The target is a Campylobacterales toxin of the RelE/ParE family, from a type II toxin-antitoxin system, and the binder is a nanobody.

Target sequence: MKLRFEKEFVLSLQRKIQFIALDSLASAKAFQKGILESCEALLEMPYKYRQSLYHDDKNIRDLIYKGYTIIYAIEEEFISVLALINQESYTFKA

Starting nanobody: QVQLQESGGGLVQAGGSLRLSCATSTHTFSLYSMAWFRQAPGKEREFVAVLSSSGGSTDYANSVKNRFTISRDNAKNTVYLQMNSLKPEDTAVYYCAAGFSFGGRFDVENVVNWGQGTQVTVSS

This is the structural model for those sequences.
């Protein structure tokens, strides 16, 4: 099983690390490292996190990292990392 | 945004060498893995080389291994591709790319910014 990163996630990660780097390049590097390591850990336990609050599909999950939500999908050969959103800035209304 | 500008392309005879440069104006250069891709007419853009953001990890396409060397100079916000022992099949437009490498791989899907490309033509 391999990781695959969707374009939306990659662009969101770029925007977040560039924003953090305005204040601290070191903090931006640490954030990038933490996000990528959290994603890599999914390969060992793909179903560790709950079903996504943003999708009605049991194979779509939310990984939480320091106030951010990483939305990912479990597929046969891939774990696809779909999006990075700021959980504190996003209120789910159901 | 990362703005990328390639230079150093040209016409060279088979067996010759060229050094490509890719410069950026952004102060966040050190956060990105930097890569080179190439595209021959009528073909898909293909991976050539990648250098991690830390500078400690490289990977190369098998077709260029031991002939091409990727490097970076963070003080100059520049990445280089030294191309030795050039062959006619190396003829292509070479693109600089910035993005993120994961597990040692750098797919086109991980690119967040592309350069405009520089033409390399290798004559027999």
């Amino acid at each position: 099983m391999k990781l695959r990163f969707e374009k939306e996630f990659v662009l969101s990660l770029q925007r977040k690390i560039q924003f953090i780097a305005l204040d601290s390049l070191a903090s931006a590097k640490a954030f990038q490292k933490g996000i990528l390591e959290s994603c890599e850990a999914l390969l060992e336990m793909p179903y560790k996190y709950r079903q996504s609050l943003y999708h009605d599909d049991k194979n779509i999950r939310d990984l939480i990292y320091k106030g951010y939500t990483i939305i990912y999908a479990i597929e046969e050969e891939f774990i696809s990392v779909l999006a990075l959103i700021n959980q504190e800035s996003y209120t789910f209304k159901a | 945004q990362v703005q990328l500008q390639e230079s150093g392309g040209g016409l060279v005879q088979a067996g010759g060498s060229l050094r490509l440069s890719c410069a950026t104006s952004t102060h966040t250069f050190s956060l990105y893995s930097m890569a080179w891709f190439r595209q021959a007419p009528g073909k898909e853009r293909e991976f050539v080389a990648v250098l991690s953001s830390s500078g400690g990890s490289t990977d190369y396409a098998n077709s260029v291994k031991n002939r091409f060397t990727i490097s970076r100079d963070n003080a100059k916000n520049t990445v280089y591709l030294q191309m030795n022992s050039l062959k006619p099949e190396d003829t292509a437009v070479y693109y600089c790319a910035a993005g993120f490498s994961f597990g040692g791989r750098f797919d086109v899907e991980n690119v967040v910014n592309w350069g405009q490309g520089t033409q390399v033509t290798v004559s027999s």

The site comprises helical target residues from Val10 to Leu43 and the strand residues Leu3, Arg4 and Phe5. Numbering is sequential along each chain, not by an antibody scheme. All structures and outcomes come from computation, and none has been measured in the laboratory.

## Variant 1: position 112

The first variant has isoleucine in place of Val112, a CDR3 residue that packs against the target's Val10 and Gln14. Computed binding goes down, and no reliable pose emerges. The contacts do not explain why so modest a change hurts.

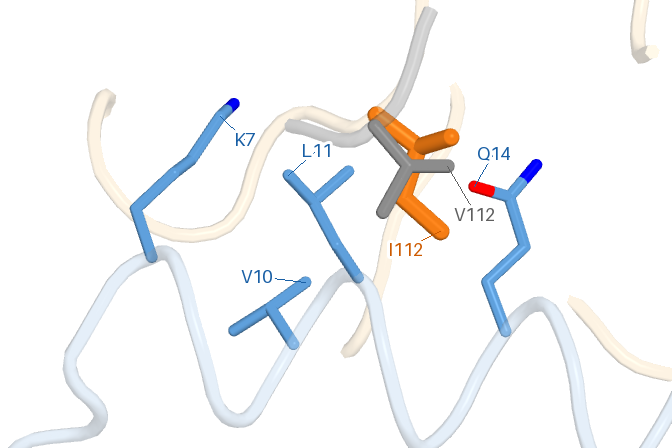
Isoleucine (orange) in place of Val112 (gray), with target residues Lys7, Val10, Leu11 and Gln14 in blue. These views use one predicted model apiece and draw its polar contacts as dashes; some don't hold up in repeat predictions, and the text doesn't count them.

## Variant 2: position 100

Lysine goes in place of Phe100, whose ring extends from CDR3 onto target residues Val10, Leu13, Gln14, Ile17 and Gln32. The variant is predicted to bind worse. Its placement is uncertain, but a charged, flexible chain probably suits this largely nonpolar patch poorly.

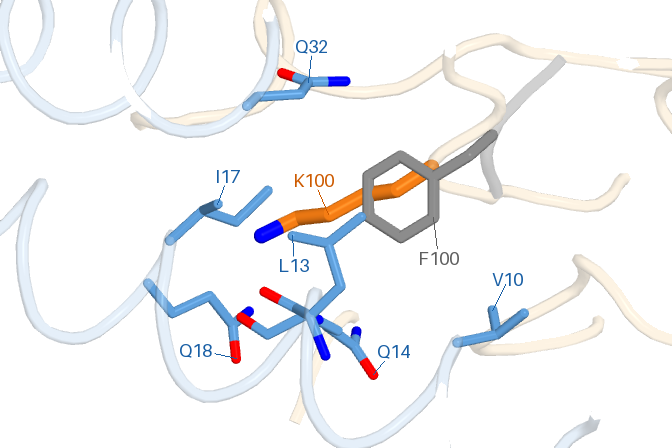
Lysine in place of Phe100, laid onto the earlier pose, near target Val10, Leu13, Gln14 and Ile17.

## Variant 3: position 110

CDR3 receives glutamate in place of Asn110, which only grazes the target's Phe5 and Val10. Computed binding falls, leaving the pose in doubt. A negative charge may be costly beside these hydrophobic side chains.

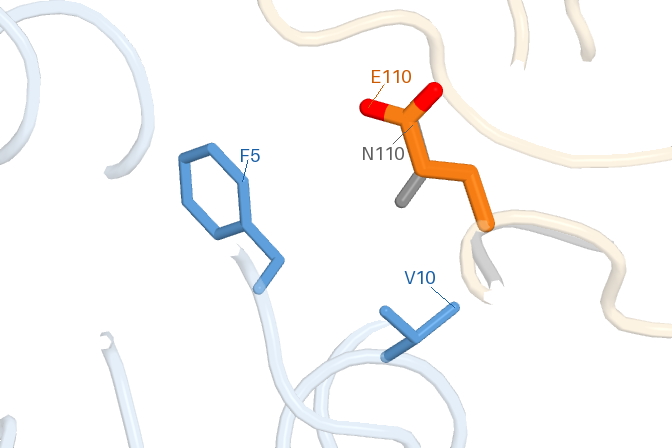
Glutamate in place of Asn110, overlaid on the earlier pose, with target Phe5 and Val10.

## Variant 4: position 100

This variant has valine in place of Phe100, the ring lying on the target's Val10, Leu13, Gln14, Ile17 and Gln32. It is predicted to bind worse and cannot be positioned reliably. Valine is nonpolar but probably too short to cover the same surface.

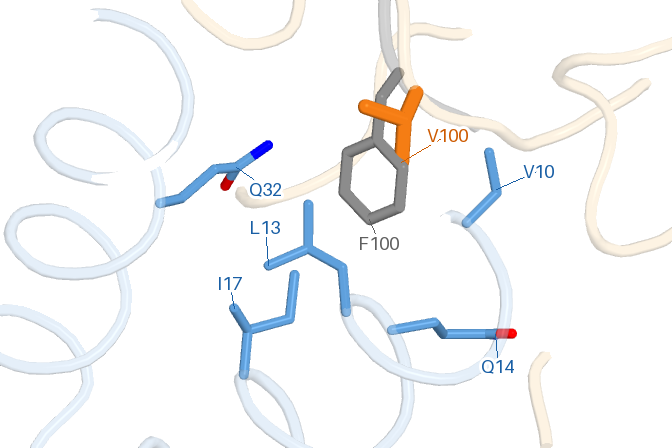
Valine in place of Phe100, with target Val10, Leu13, Gln14, Ile17 and Gln32.

## Variant 5: position 32

In CDR1, asparagine goes in place of Tyr32, which hydrogen-bonds to the target's Gln14 and Gln18 and packs on Gln14. Computed binding goes up, and this variant becomes the current lead. Asn32 keeps only the bond to Gln14. The binder's Thr28 now packs on Gln18, while its Asn113 loses a bond to Gln14. The smaller side chain may let CDR1 settle better against the helix.

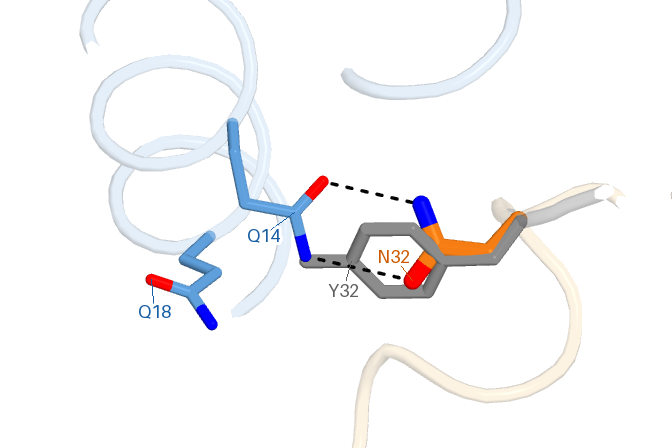
Asparagine in place of Tyr32, beside target Gln14 and Gln18.

## Variant 6: position 103

The mutation is alanine in place of Gly103, a CDR3 residue with no consistent target contact. Predicted binding is essentially unchanged, so the current lead stays. Ala103 brushes the target's Glu40, and the binder's Val112 loses its packing on Val10. A methyl group seems to add little here.

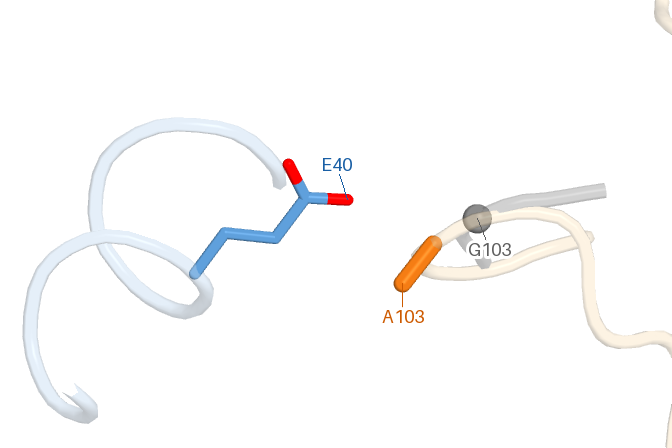
Alanine in place of Gly103, with target Glu40.

## Variant 7: position 112

Phenylalanine goes in place of Val112, which in the current lead rests on target Val10, Leu11 and Gln14. The variant is predicted to bind better and takes over as the current lead. Phe112 packs on Val10 and Gln14 but not Leu11. Elsewhere, the binder's Leu31 leaves Ile17, and Asn32 loses its bond to Gln14. These losses do not explain the gain, though a flat ring may fit the helix better than branched valine or isoleucine.

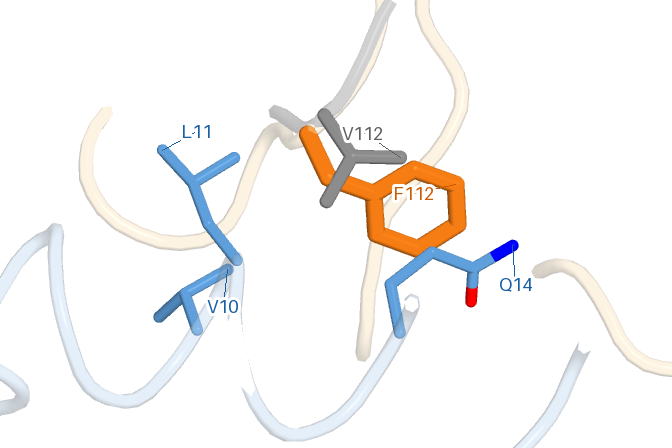
Phenylalanine in place of Val112, with target Val10, Leu11 and Gln14.

## Variant 8: position 100

Here methionine stands in place of Phe100, which now touches the target's Leu36 as well as Val10, Leu13, Gln14, Ile17 and Gln32. Computed binding drops sharply. Met100 retains only Leu13 and Gln14, suggesting that a slender nonpolar chain cannot match the breadth of the ring.

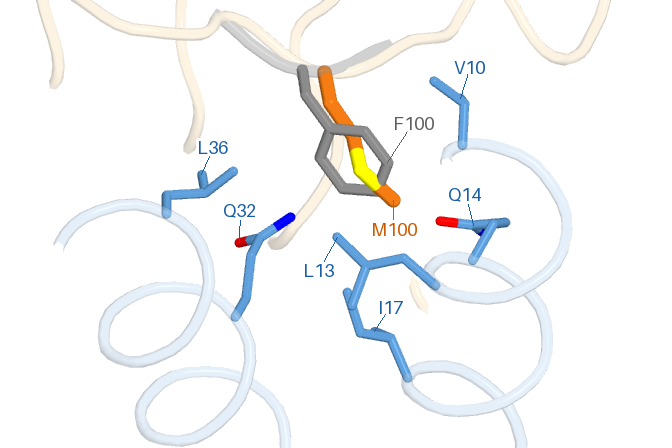
Methionine in place of Phe100, among target Val10, Leu13, Gln14, Ile17, Gln32 and Leu36.

## Variant 9: position 27

CDR1 receives methionine in place of His27, which hydrogen-bonds to the backbone of target Gln18 and packs on Gln18, Ala21 and Leu22. The variant is predicted to bind much worse. Met27 still covers Ala21 and Leu22 but loses both interactions with Gln18. Histidine's ring nitrogen probably provides an anchor that methionine cannot.

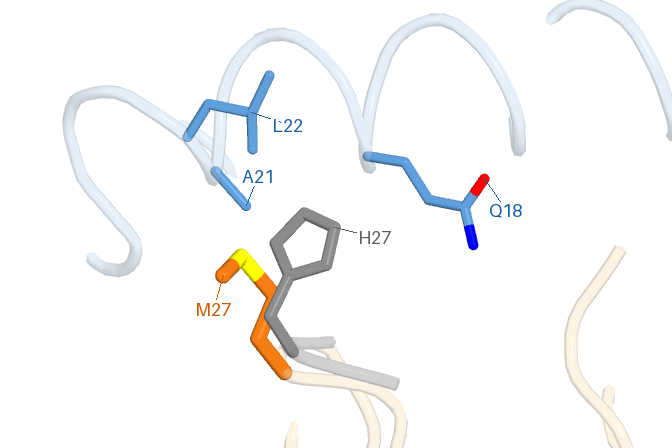
Methionine in place of His27, with target Gln18, Ala21 and Leu22.

## Variant 10: positions 28 and 111

This variant combines glutamine in place of Thr28 with threonine in place of Val111. Thr28 packs on the target's Gln18, and the backbone of Val111, in CDR3, hydrogen-bonds to its Lys7. Computed binding goes down steeply. With no dependable pose and both mutations made together, the loss cannot be assigned to either.

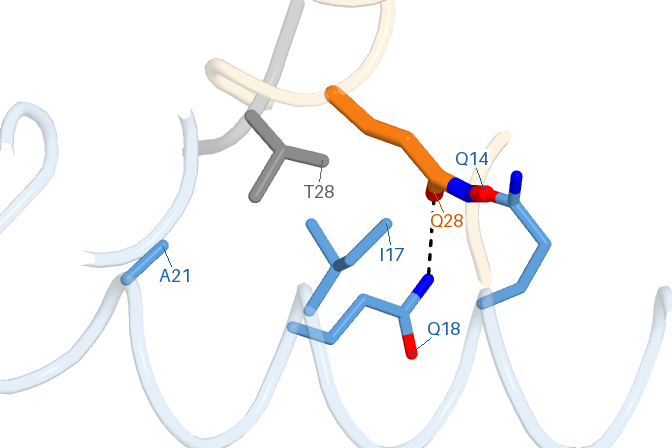
Glutamine in place of Thr28, with target Gln14, Ile17, Gln18 and Ala21.

## Variant 11: position 28

The sole mutation is asparagine in place of Thr28, the CDR1 residue resting on target Gln18. The variant is predicted to bind far worse. Asn28 trades that packing for a hydrogen bond to Gln18, and the binder's Leu31 regains Ile17. Threonine's compact, branched shape may matter more than an exposed hydrogen bond, which must compete with water.

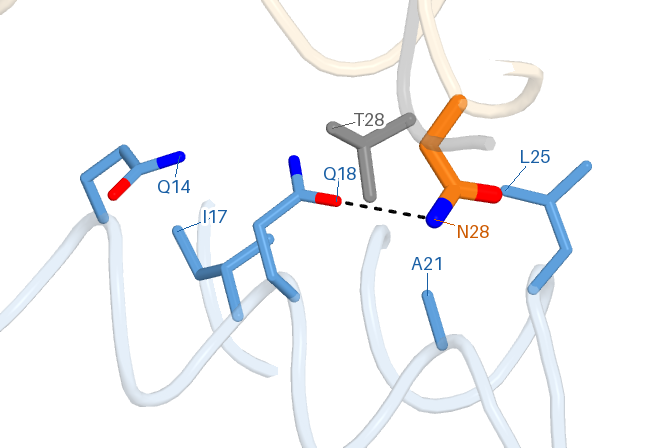
Asparagine in place of Thr28, near target Gln14, Ile17, Gln18 and Ala21.

## Variant 12: positions 30 and 100

Phenylalanine in place of Ser30 accompanies arginine in place of Phe100. Ser30, in CDR1, lightly contacts the target's Leu25, while Phe100 covers the patch around Leu13 and Ile17. Computed binding falls heavily, and the complex is not confidently modelled. A charge at 100 is a plausible cause, as with lysine, but Phe30 may contribute.

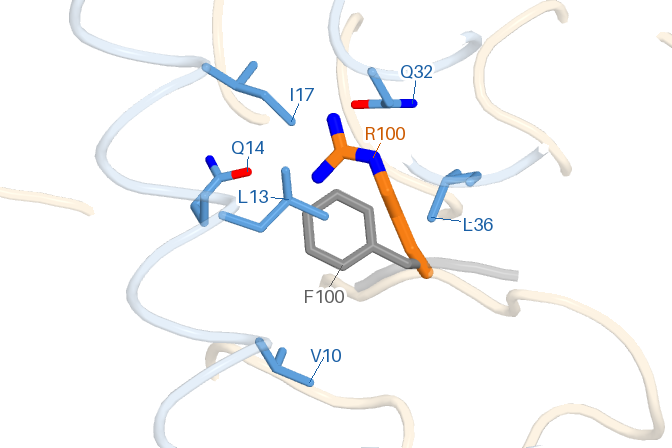
Arginine in place of Phe100, superimposed on the earlier pose, with target Val10, Leu13, Ile17 and Leu36.

## Variant 13: positions 28 and 100

The mutations are phenylalanine in place of Thr28, which lies against target Gln18, and threonine in place of Phe100, which spans the patch from Val10 to Leu36. Predicted binding is much worse, with no trustworthy pose. Both positions have proved sensitive alone, so added bulk at 28, the lost ring at 100, or both could be responsible.

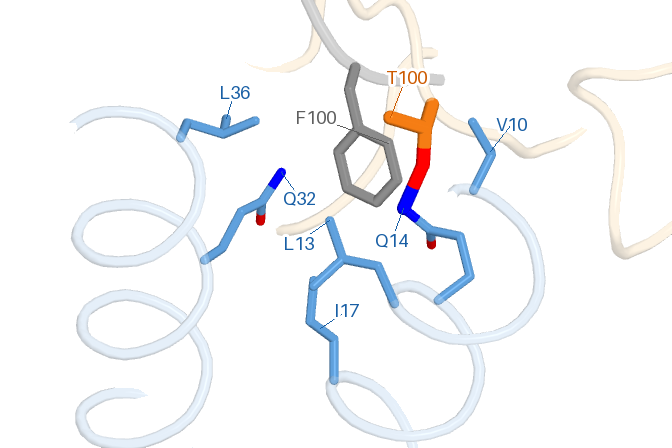
Threonine in place of Phe100, with target Val10, Leu13, Ile17 and Leu36.

## Variant 14: positions 28 and 31

CDR1 takes serine in place of Thr28 and glycine in place of Leu31. Thr28 packs on target Gln18, while Leu31 packs on Leu25, Ala28 and Lys29 and bonds through its backbone to Gln32. Computed binding goes down markedly, and the binding mode is unresolved. Both mutations remove nonpolar surface, a likely cause, though their shares are unknown.

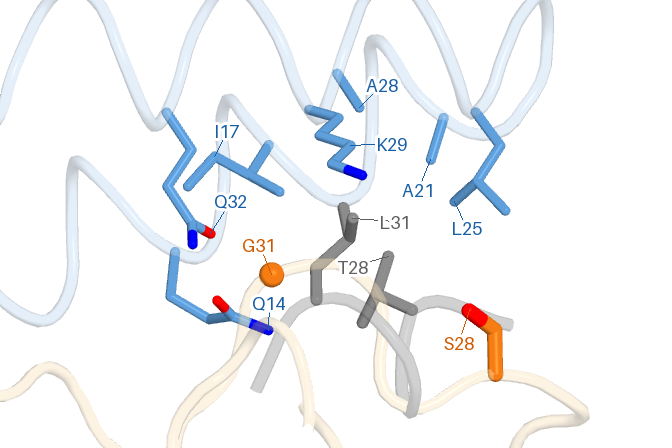
Glycine in place of Leu31 and serine in place of Thr28, laid onto the earlier pose, with target Ile17, Leu25, Ala28 and Lys29.

## Variant 15: position 109

Aspartate goes in place of Glu109, a CDR3 residue whose backbone hydrogen-bonds to the target's Lys7. Computed binding holds about level, and the current lead is retained. Asp109 makes the same bond, which probably depends little on side-chain length.

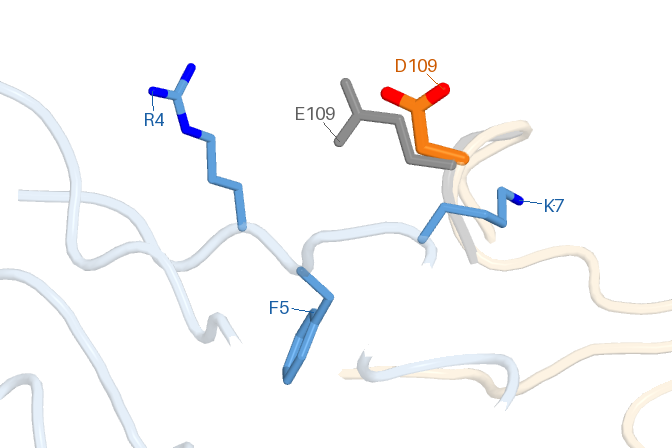
Aspartate in place of Glu109, with target Arg4, Phe5 and Lys7.

## Variant 16: positions 103 and 110

CDR3 takes leucine in place of Gly103 and methionine in place of Asn110. Gly103 now skims the target's Glu40, and Asn110 skims Phe5 and Val10. The variant is predicted to bind far better and becomes the current lead. Leu103 packs on Glu40, Met110 packs on Phe5, and the binder's Thr28 gains a hydrogen bond to Gln14. Longer nonpolar chains appear to fill space that alanine at 103 and glutamate at 110 could not exploit, but neither mutation can be credited alone.

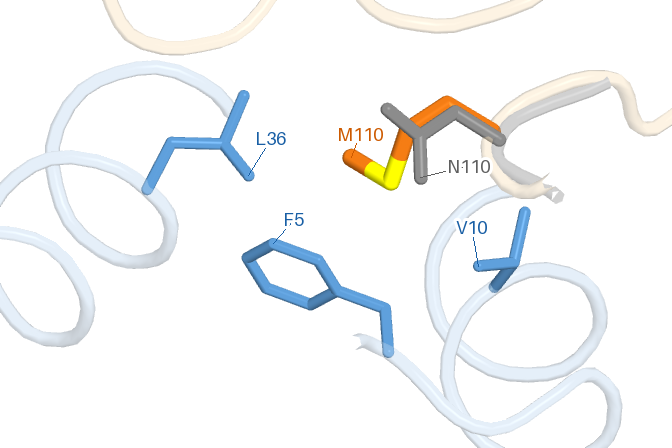
Methionine in place of Asn110, with target Phe5, Val10 and Leu36.

## Variant 17: positions 32 and 112

Serine in place of Asn32 is paired with leucine in place of Phe112. Asn32 has only a glancing contact with target Gln14, while Phe112 packs on Val10 and Gln14. Computed binding drops substantially, and no pose can be assigned with confidence. The loss fits a preference for a ring at 112, although Ser32 may share the cause.

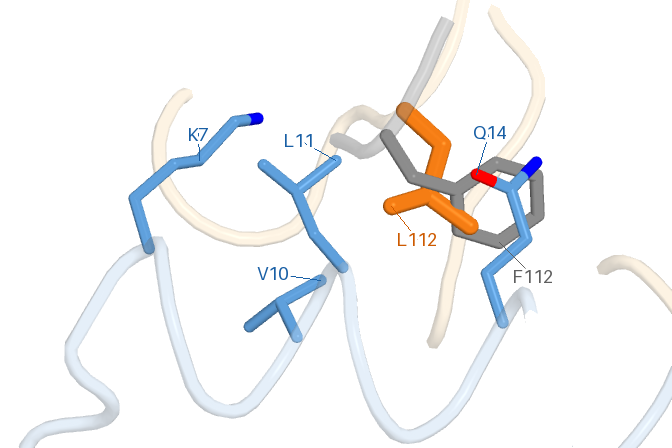
Leucine in place of Phe112, with target Lys7, Val10, Leu11 and Gln14.

## What the predictions favor

The best design is variant 16, with asparagine in place of Tyr32, leucine in place of Gly103, methionine in place of Asn110 and phenylalanine in place of Val112. It is predicted to bind far better than the starting nanobody, and its interface is confidently modelled.

Final nanobody: QVQLQESGGGLVQAGGSLRLSCATSTHTFSLNSMAWFRQAPGKEREFVAVLSSSGGSTDYANSVKNRFTISRDNAKNTVYLQMNSLKPEDTAVYYCAAGFSFLGRFDVEMVFNWGQGTQVTVSS

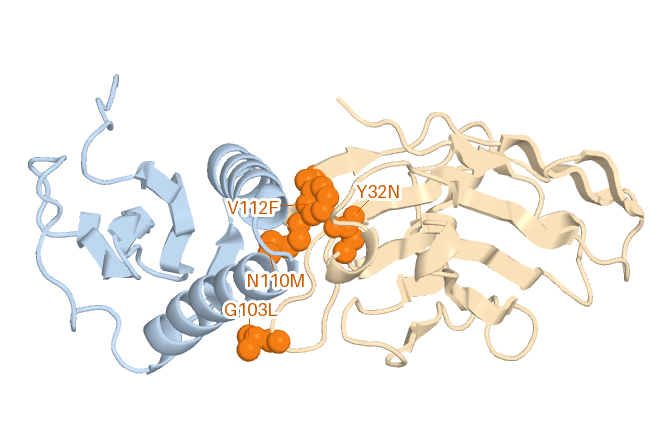
The final complex, with the target pale blue, the binder pale orange and the side chains that differ from the start as orange spheres.

In CDR3, the predictions favor broad nonpolar coverage. Phenylalanine is preferred at 100, over the target's Val10, Leu13, Gln14, Ile17 and Gln32, and at 112, against Val10 and Gln14. The binder's Phe102, never varied, covers Leu3, Phe5, Leu36, Cys39 and Glu40. Leucine at 103 and methionine at 110 are favored as a pair, reaching Glu40 and Phe5. The binder's Glu109 bonds to the Phe5 backbone in the final model, although aspartate served about equally in an earlier lead.

In CDR1, the predictions favor histidine at 27 for its bond to the target's Gln18 backbone, threonine at 28 against Gln14 and Gln18, and asparagine over tyrosine at 32. The binder's Leu31 supplies packing on Leu25, Ala28 and Lys29, though it was never changed alone. The models argue against charged or smaller side chains at 100, glutamate at 110, isoleucine at 112, methionine at 27, and trading threonine's packing at 28 for an amide's hydrogen bond.